# Antibody Fv variants against a Rhodococcus DUF2188 domain-containing protein

Target, possibly one domain of the full protein: MPAGDVETFHQDGSWHNRIEGSSDLLGTYPTREEAVAAGRDEARRRKVEHLVHNLDGTIGERNTYGHDPRDIPG

Starting Fv: VH: QVQLVQSGAEVKKPGASVKVSCKASGYTLSTHAIHWVRQAPGQGLEWMGWINPAEGLTNYAQKVQGRVTMTADTSTSTAYMDLRSLRSDDTAVYYCARLDNGWRLDVWGQGTTVTVSS VL: DIVMTQTPLSLSVTPGQPASISCKSSQSVENIFGTTRLYWYLQKPGQPPQLLIYEVSKRFSGVPDRFSGSGSGTDFTLKISRVEAEDVGIYYCMQRQNNTSTFGQGTKVEIK

Predicted complex (target, then binder):
């Protein structure tokens, strides 16, 4: 699993973004919408996955911003 | 200076409801969760739940689930805890506390004594 | 629910002597990010609780260095290297897992 994915998560009543493997927060947000938007922008800039956790801590969404350019329509 | 100031003492009969207020100053209420903790006379601390004031999202302790409603009014910077169907064992001091960005309860209200007696 | 068990429930300490309080959780209090969510609070007589220690061993701002926390897994300890008169009160451990919190029963510390 590559280090550096962006995680959006909720803990104890607030929303946060972090880089996987880091103890430091990218930011704290009062709403899911704000946290997800900021996390998505960061994941796009870094070309990594964006993982959005459910309130119980499980992964609810996973979005990939690094694509294989050789995709062939079927 | 961040402060939480709570409403005054209440005396209630069994079966009634109580609504405790917690007014925040020195920060914007919607930016931090408010946790509620109570303490019965001579007993330890009991966590009751939290509210995210920006979204109205709540999570309640199992023991009070179904009897408690936590709300927030961002226009008046005030959080509320409404406990219904009161029983004598709900007699306690009720505290509100702010969650900081490091998940610490850094600022506590002064406490509100609620007495439930027949 | 995660049950937090403190021992002893009461301590009487000569001023200047050490004190040690144990807290055991019924299950792990480490979150999915690897952070152990174990806290220590002091409630002085007539006051609301105040935070002493977070994340097992980190002292909150303004807390004297005579307070230290340690532990791992399910076993945690608060130590006061030299008890002072101002340290009188009830000490609680607390965990915060699964968006819920539970406190230990409390340990009353008093000066003899």
């Amino acid at each position: 699993m590559p280090a550096g994915d962006v995680e959006t998560f909720h803990q104890d009543g607030s929303w946060h973004n972090r880089i996987e493997g880091s103890s430091d927060l990218l930011g704290t947000y009062p709403t899911r919408e704000e946290a997800v938007a900021a996390g998505r922008d960061e994941a796009r800039r870094r070309k990594v996955e964006h993982l959005v956790h459910n309130l119980d801590g499980t992964i609810g969404e996973r979005n990939t911003y690094g694509h294989d350019p050789r995709d062939i329509p079927g | 200076q961040v402060q939480l100031v709570q409403s005054g003492a209440e005396v209630k009969k069994p079966g009634a409801s109580v609504k405790v207020s917690c007014k925040a100053s020195g920060y914007t209420l919607s930016t931090h969760a408010i946790h509620w903790v109570r303490q019965a006379p001579g007993q330890g601390l009991e966590w009751m739940g939290w509210i995210n004031p920006a979204e109205g999202l709540t999570n309640y302790a199992q023991k009070v689930q179904g009897r408690v409603t936590m709300t927030a009014d961002t226009s008046t910077s005030t959080a509320y805890m409404d406990l219904r169907s009161l029983r004598s064992d709900d007699t306690a001091v009720y505290y509100c506390a702010r969650l900081d960005n490091g998940w610490r309860l850094d600022v506590w209200g002064q406490g509100t004594t609620v007495t439930v007696s027949s | 629910d995660i049950v937090m068990t403190q021992t002893p429930l009461s301590l009487s300490v000569t001023p200047g002597q050490p004190a040690s309080i144990s807290c055991k959780s019924s299950q792990s209090v480490e979150n999915i990010f690897g952070t152990t969510r174990l806290y220590w609070y002091l409630q002085k007589p007539g006051q609301p609780p105040q935070l002493l220690i977070y994340e097992v061993s980190k002292r909150f701002s303004g807390v004297p260095d005579r307070f230290s926390g340690s532990g791992s897994g399910t076993d945690f300890t608060l130590k006061i290297s030299r008890v002072e008169a101002e340290d009188v009160g009830i000490y609680y451990c607390m965990q915060r897992q699964n968006n819920t919190s539970t406190f230990g029963q409390g340990t009353k510390v008093e000066i003899k």

The site centres on the target's Asp12–Gly13 loop and its flanking strands, extending to Pro30 and a nearby helix on one side and to His53 and Leu55 on the other. Binder residues are marked HC (heavy chain) or LC (light chain), and unmarked residues belong to the target. Numbering is sequential along each chain.

All structures and outcomes here are computed rather than measured, so real binding may differ.

## HC CDR3 and LC CDR1 at the strands

Round 1 makes HC Trp103Pro, after which the binder is predicted to hold the target about as tightly as the parent sequence, meaning the best design so far. Tryptophan lies against Phe9, Gln11, Asp12, His16 and Leu25, hydrogen bonding to His16 and the Gln11 backbone. Proline keeps only a His16 contact. New hydrogen bonds from LC Arg37 to Gln11 and LC Asn99 to His10 may compensate. The substitution is not kept.

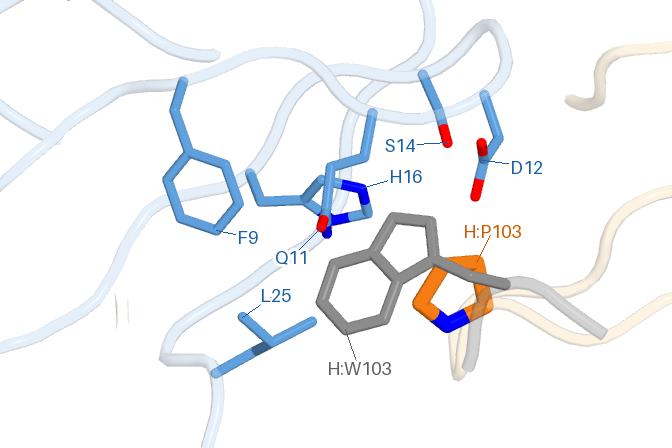
HC Trp103Pro, with the old side chain in gray, the new one in orange, and target residues including Phe9, Gln11 and His16 in blue. The close-ups each come from a single predicted structure, whose polar contacts are dashed; the text follows the consensus of the predictions, so the two can differ.

According to the prediction, LC Phe33Leu in round 2 makes the binder no better or worse at holding the target. Leucine still meets Phe9 and Arg18 but loses the ring's contacts with Glu7 and His53, suggesting that a smaller hydrophobic group supplies the essential packing. The parent sequence stays.

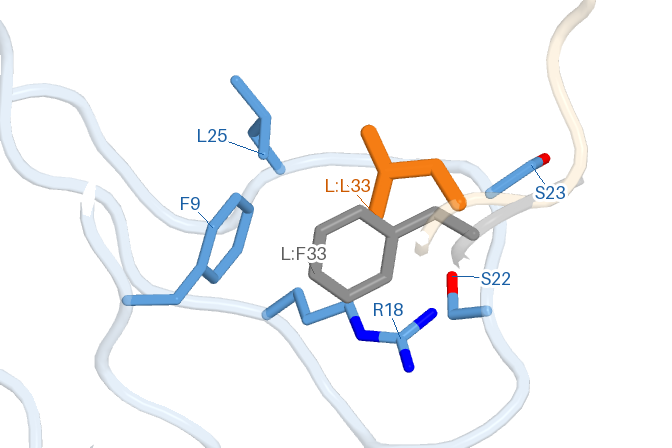
LC Phe33Leu near target Phe9 and Arg18, with the old binder laid onto the new pose.

## The HC loops, from the strands to the helix

If you make HC Glu55Phe, as in round 3, predicted binding drops sharply. Glutamate rests against Thr31 and hydrogen bonds to Trp15 and the Arg32 backbone. Phenylalanine cannot accept those bonds, which may explain why the variant has no reliable placement on the target.

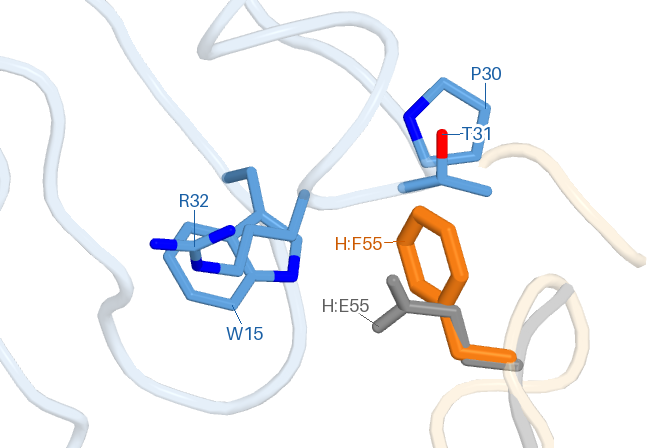
HC Glu55Phe overlaid on the earlier pose, near target Trp15, Thr31 and Arg32.

Following HC Trp103Tyr in round 4, the binder is expected to bind much less tightly. No dependable pose shows what becomes of the tryptophan's contacts. Since proline is tolerated, losing the indole cannot by itself explain the result.

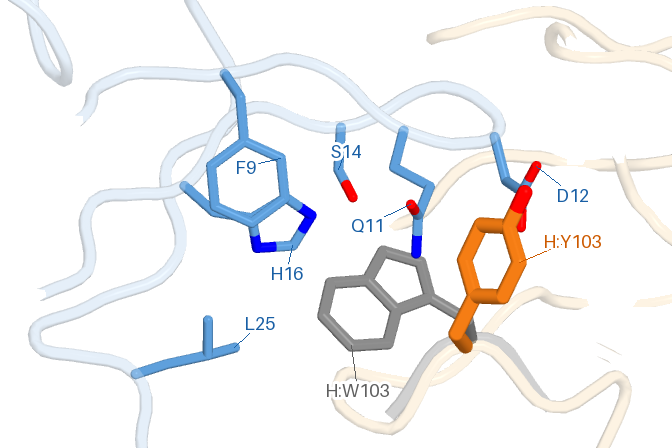
HC Trp103Tyr overlaid on the earlier pose, near target Phe9, Gln11 and His16.

Round 5 pairs HC Ala54Tyr with HC Asn101Gln, and the prediction makes the binder far worse at holding the target. The original residues touch Pro30 and Thr28, respectively, while the variant's position is uncertain. Both replacements are larger, so crowding is plausible, but neither can be singled out.

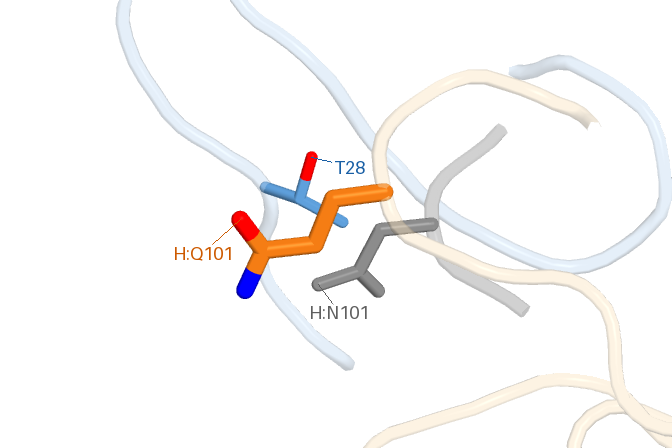
HC Asn101Gln beside target Thr28.

With HC Glu55Trp and HC Leu99Asn in round 6, computed binding falls steeply. The substitutions remove the hydrogen-bonding glutamate and the leucine that lies against Asp12, and no trustworthy complex emerges. This echoes round 3, although either change could be responsible.

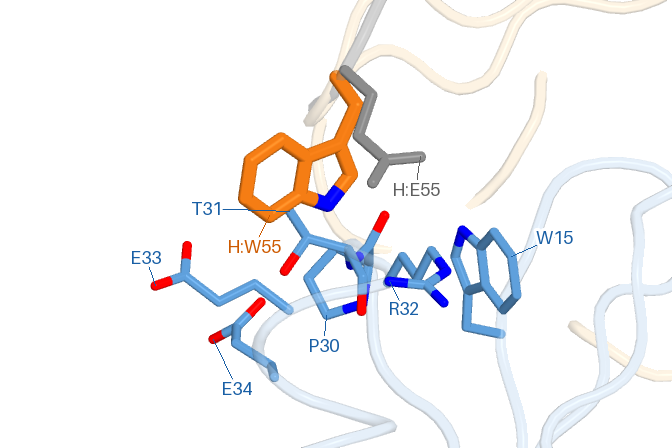
HC Glu55Trp overlaid on the earlier pose, near target Trp15 and Pro30 through Glu34.

Following HC Thr31Arg and HC Trp103Pro in round 7, the binder is predicted to bind more tightly. Threonine only grazes Pro30, whereas arginine lies against it and forms a salt bridge with Glu34 on the helix. Proline again touches just His16. Because proline alone is neutral, the gain probably comes from arginine's reach and charge. Both substitutions enter the parent sequence.

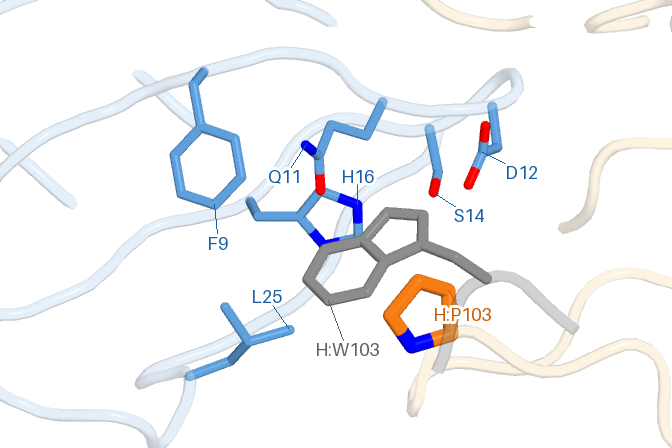
HC Trp103Pro near target Phe9, Gln11 and His16.

## Both chains around Gln11, Asp12 and Gly13

According to the prediction, HC Leu99Ile in round 8 makes the binder worse at holding the target. Leucine sits against Asp12, but isoleucine only brushes Asp12 and Ser14. Branching closer to the backbone seems to fill this space less well.

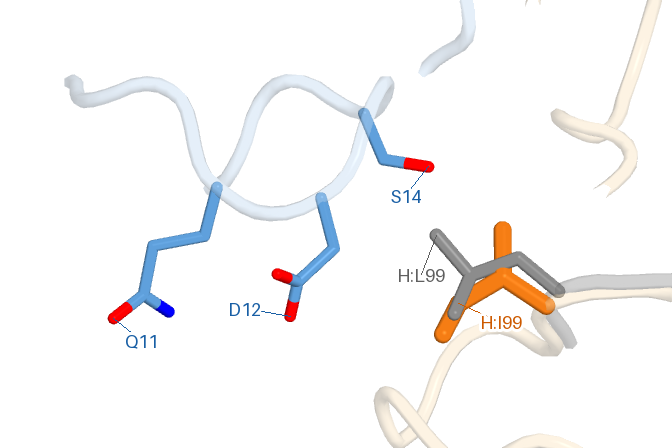
HC Leu99Ile beside target Gln11, Asp12 and Ser14.

If you make HC Leu99Glu and LC Arg37Tyr, as in round 9, predicted binding goes far down. In the parent sequence, the leucine touches Asp12, and the arginine forms a salt bridge with Asp12 and a hydrogen bond with Gln11. The variant cannot be placed reliably. Adding an acid and removing a base beside Asp12 is probably unfavorable, but the two effects are not separated.

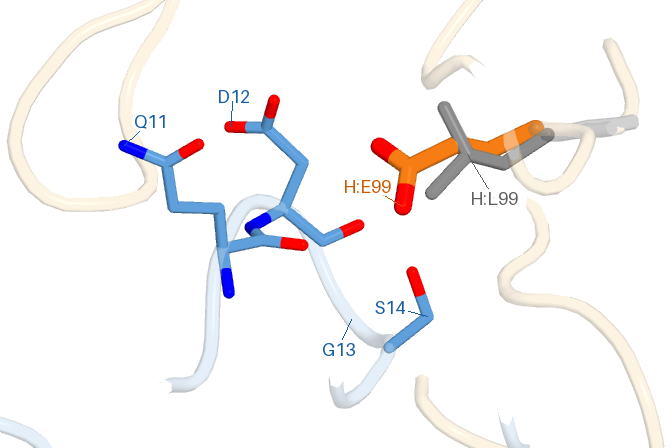
HC Leu99Glu overlaid on the earlier pose, near target Gln11 through Ser14.

Following LC Gln97Pro in round 10, the binder is expected to bind more tightly. Glutamine has no consistent target contact, whereas the proline backbone hydrogen bonds to Gln11. LC Asn31 also settles against Gln11, though a bond from the LC Phe33 backbone to Arg18 is lost. Proline may hold its loop in a suitable shape, and it joins the parent sequence.

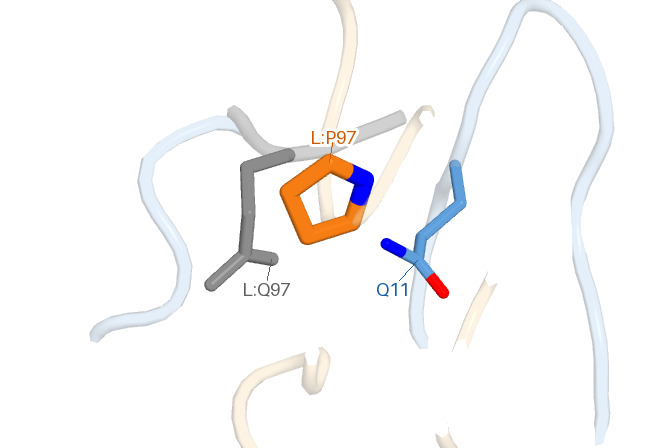
LC Gln97Pro beside target Gln11.

In round 11, HC Ala33Asn is predicted to make the binder far worse at holding the target. Asparagine retains alanine's contact with Gly13 and adds hydrogen bonds to Ser14 and the backbones of Asp12 and Gly13. These contacts do not explain the loss. Burying a larger, polar group may cost more than the bonds return.

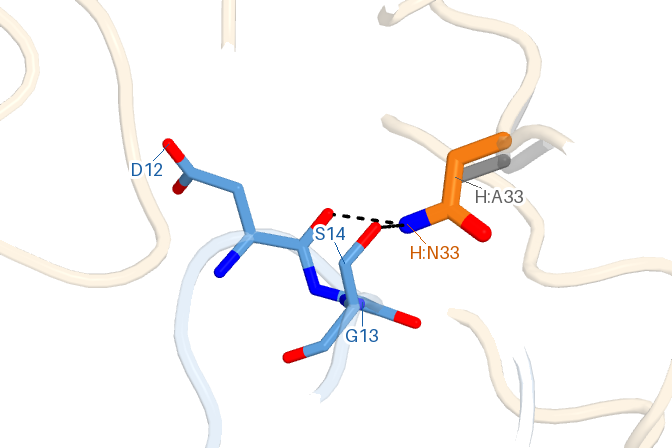
HC Ala33Asn beside target Asp12, Gly13 and Ser14.

With HC Ala33Lys and HC Asn52Pro in round 12, modelled binding drops sharply. Both original residues touch Gly13, and the asparagine hydrogen bonds to the Gly13 and Pro30 backbones. The variant has no credible pose. Lysine may crowd the loop and proline lacks the bonding amide, so either could contribute.

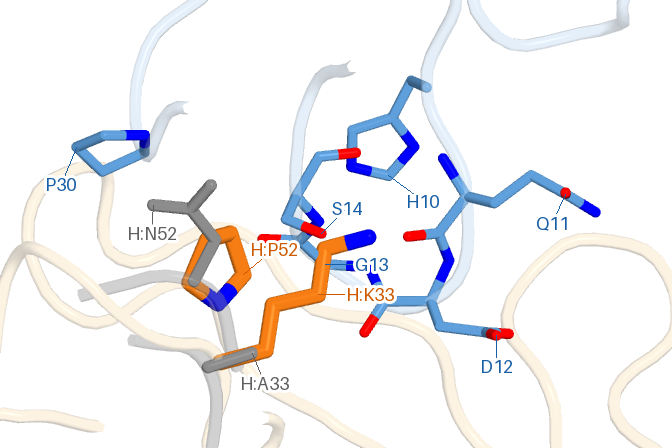
HC Ala33Lys and HC Asn52Pro overlaid on the earlier pose, near target Asp12, Gly13 and Pro30.

## LC CDR3 and the surrounding interface

Following LC Asn99Leu in round 13, the binder is predicted to bind less tightly. Asparagine hydrogen bonds to His10 and the Asp12 backbone, while leucine merely skims Leu55. The bond from LC Pro97 to Gln11 also disappears. The two side chains are similar in size, which points to a need for the polar amide.

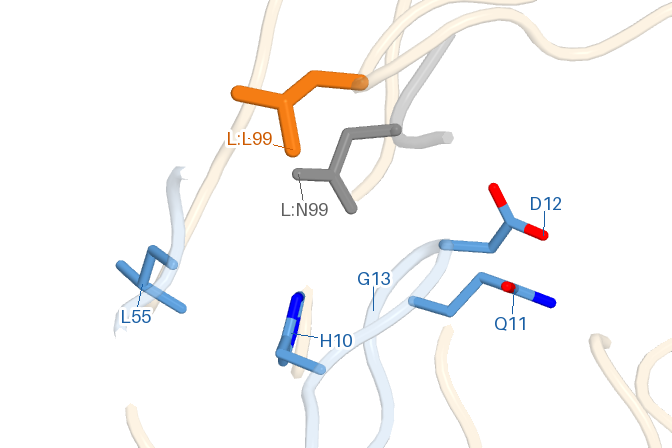
LC Asn99Leu near target His10, Asp12 and Leu55.

According to the prediction, LC Arg96Ser in round 14 makes the binder better at holding the target. Arginine's packing and salt bridge with Asp12 give way to a hydrogen bond, and the serine backbone bonds to Gln11. HC Leu99 now reaches Gly13, HC Pro103 reaches Gln11 and LC Ile32 reaches His53, although some contacts go, including the LC Pro97 bond. The smaller residue may let the target seat more closely while LC Arg37 still pairs with Asp12. Serine enters the parent sequence.

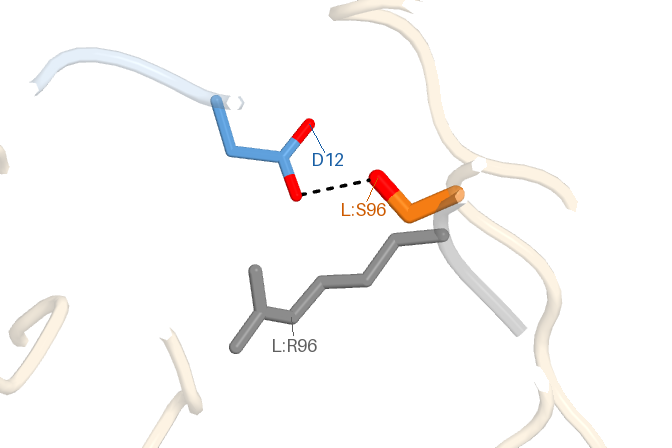
LC Arg96Ser beside target Asp12.

If you make HC Asn52Arg and LC Phe33Met, as in round 15, computed binding falls steeply. The asparagine bonds to the Gly13 and Pro30 backbones, and the phenylalanine covers Glu7, Phe9, Arg18 and His53. The variant's pose is unresolved. The earlier tolerance of LC Phe33Leu casts suspicion on the bulky arginine, but neither substitution is tested alone.

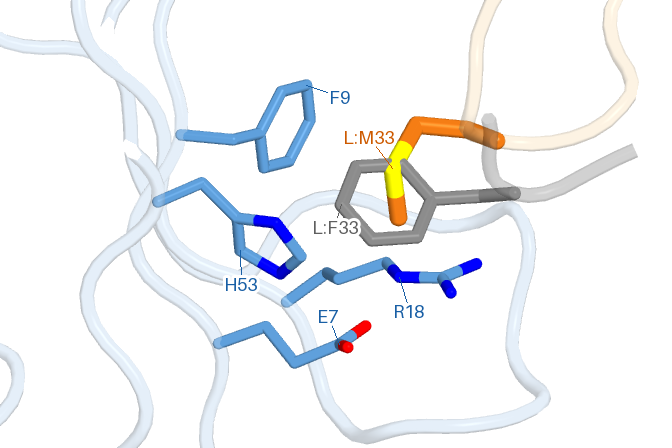
LC Phe33Met near target Glu7, Phe9, Arg18 and His53.

Following LC Asn99Phe in round 16, the binder is expected to bind less tightly. The ring rests on Leu55 and Asp56 but gives up hydrogen bonds to His10 and the Asp12 and Leu55 backbones. As with leucine, nonpolar contact appears to be a poor exchange for these bonds.

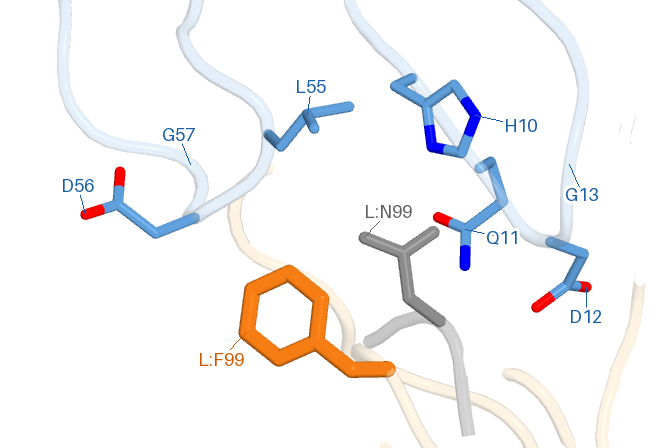
LC Asn99Phe near target His10, Asp12, Leu55 and Asp56.

## The whole interface

The best design comes from round 14 and carries HC Thr31Arg, HC Trp103Pro, LC Arg96Ser and LC Gln97Pro. It is predicted to bind far better than the starting Fv, with a confidently modelled interface.

Final Fv: VH: QVQLVQSGAEVKKPGASVKVSCKASGYTLSRHAIHWVRQAPGQGLEWMGWINPAEGLTNYAQKVQGRVTMTADTSTSTAYMDLRSLRSDDTAVYYCARLDNGPRLDVWGQGTTVTVSS VL: DIVMTQTPLSLSVTPGQPASISCKSSQSVENIFGTTRLYWYLQKPGQPPQLLIYEVSKRFSGVPDRFSGSGSGTDFTLKISRVEAEDVGIYYCMQSPNNTSTFGQGTKVEIK

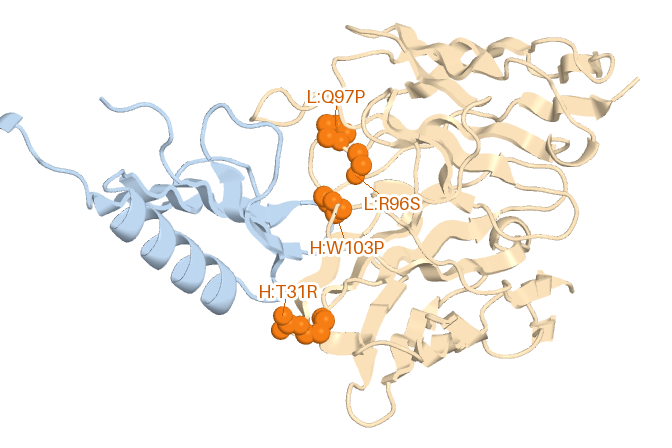
The final complex, with the target in pale blue, the binder in pale orange and side chains that differ from the start as orange spheres.

The predictions favor a close fit around target Gln11, Asp12 and Gly13. LC Arg37 supplies positive charge, while HC His35, HC Asn52, LC Ser96 and LC Asn99 supply hydrogen bonds. HC Trp50, HC Leu99 and the small HC Ala33 provide packing, and LC Pro97 probably shapes its loop. Toward the helix, they favor a long basic residue at HC 31 and a hydrogen-bond acceptor at HC 55. The strands allow more choice, with phenylalanine or leucine at LC 33 and tryptophan or proline at HC 103.

The predictions argue against aromatics at HC 55, hydrophobic residues at LC 99, larger polar residues at HC 33 and, more tentatively, added negative charge near Asp12. Even conservative substitutions need checking, since HC Leu99Ile weakens predicted binding and HC Trp103Tyr weakens it greatly.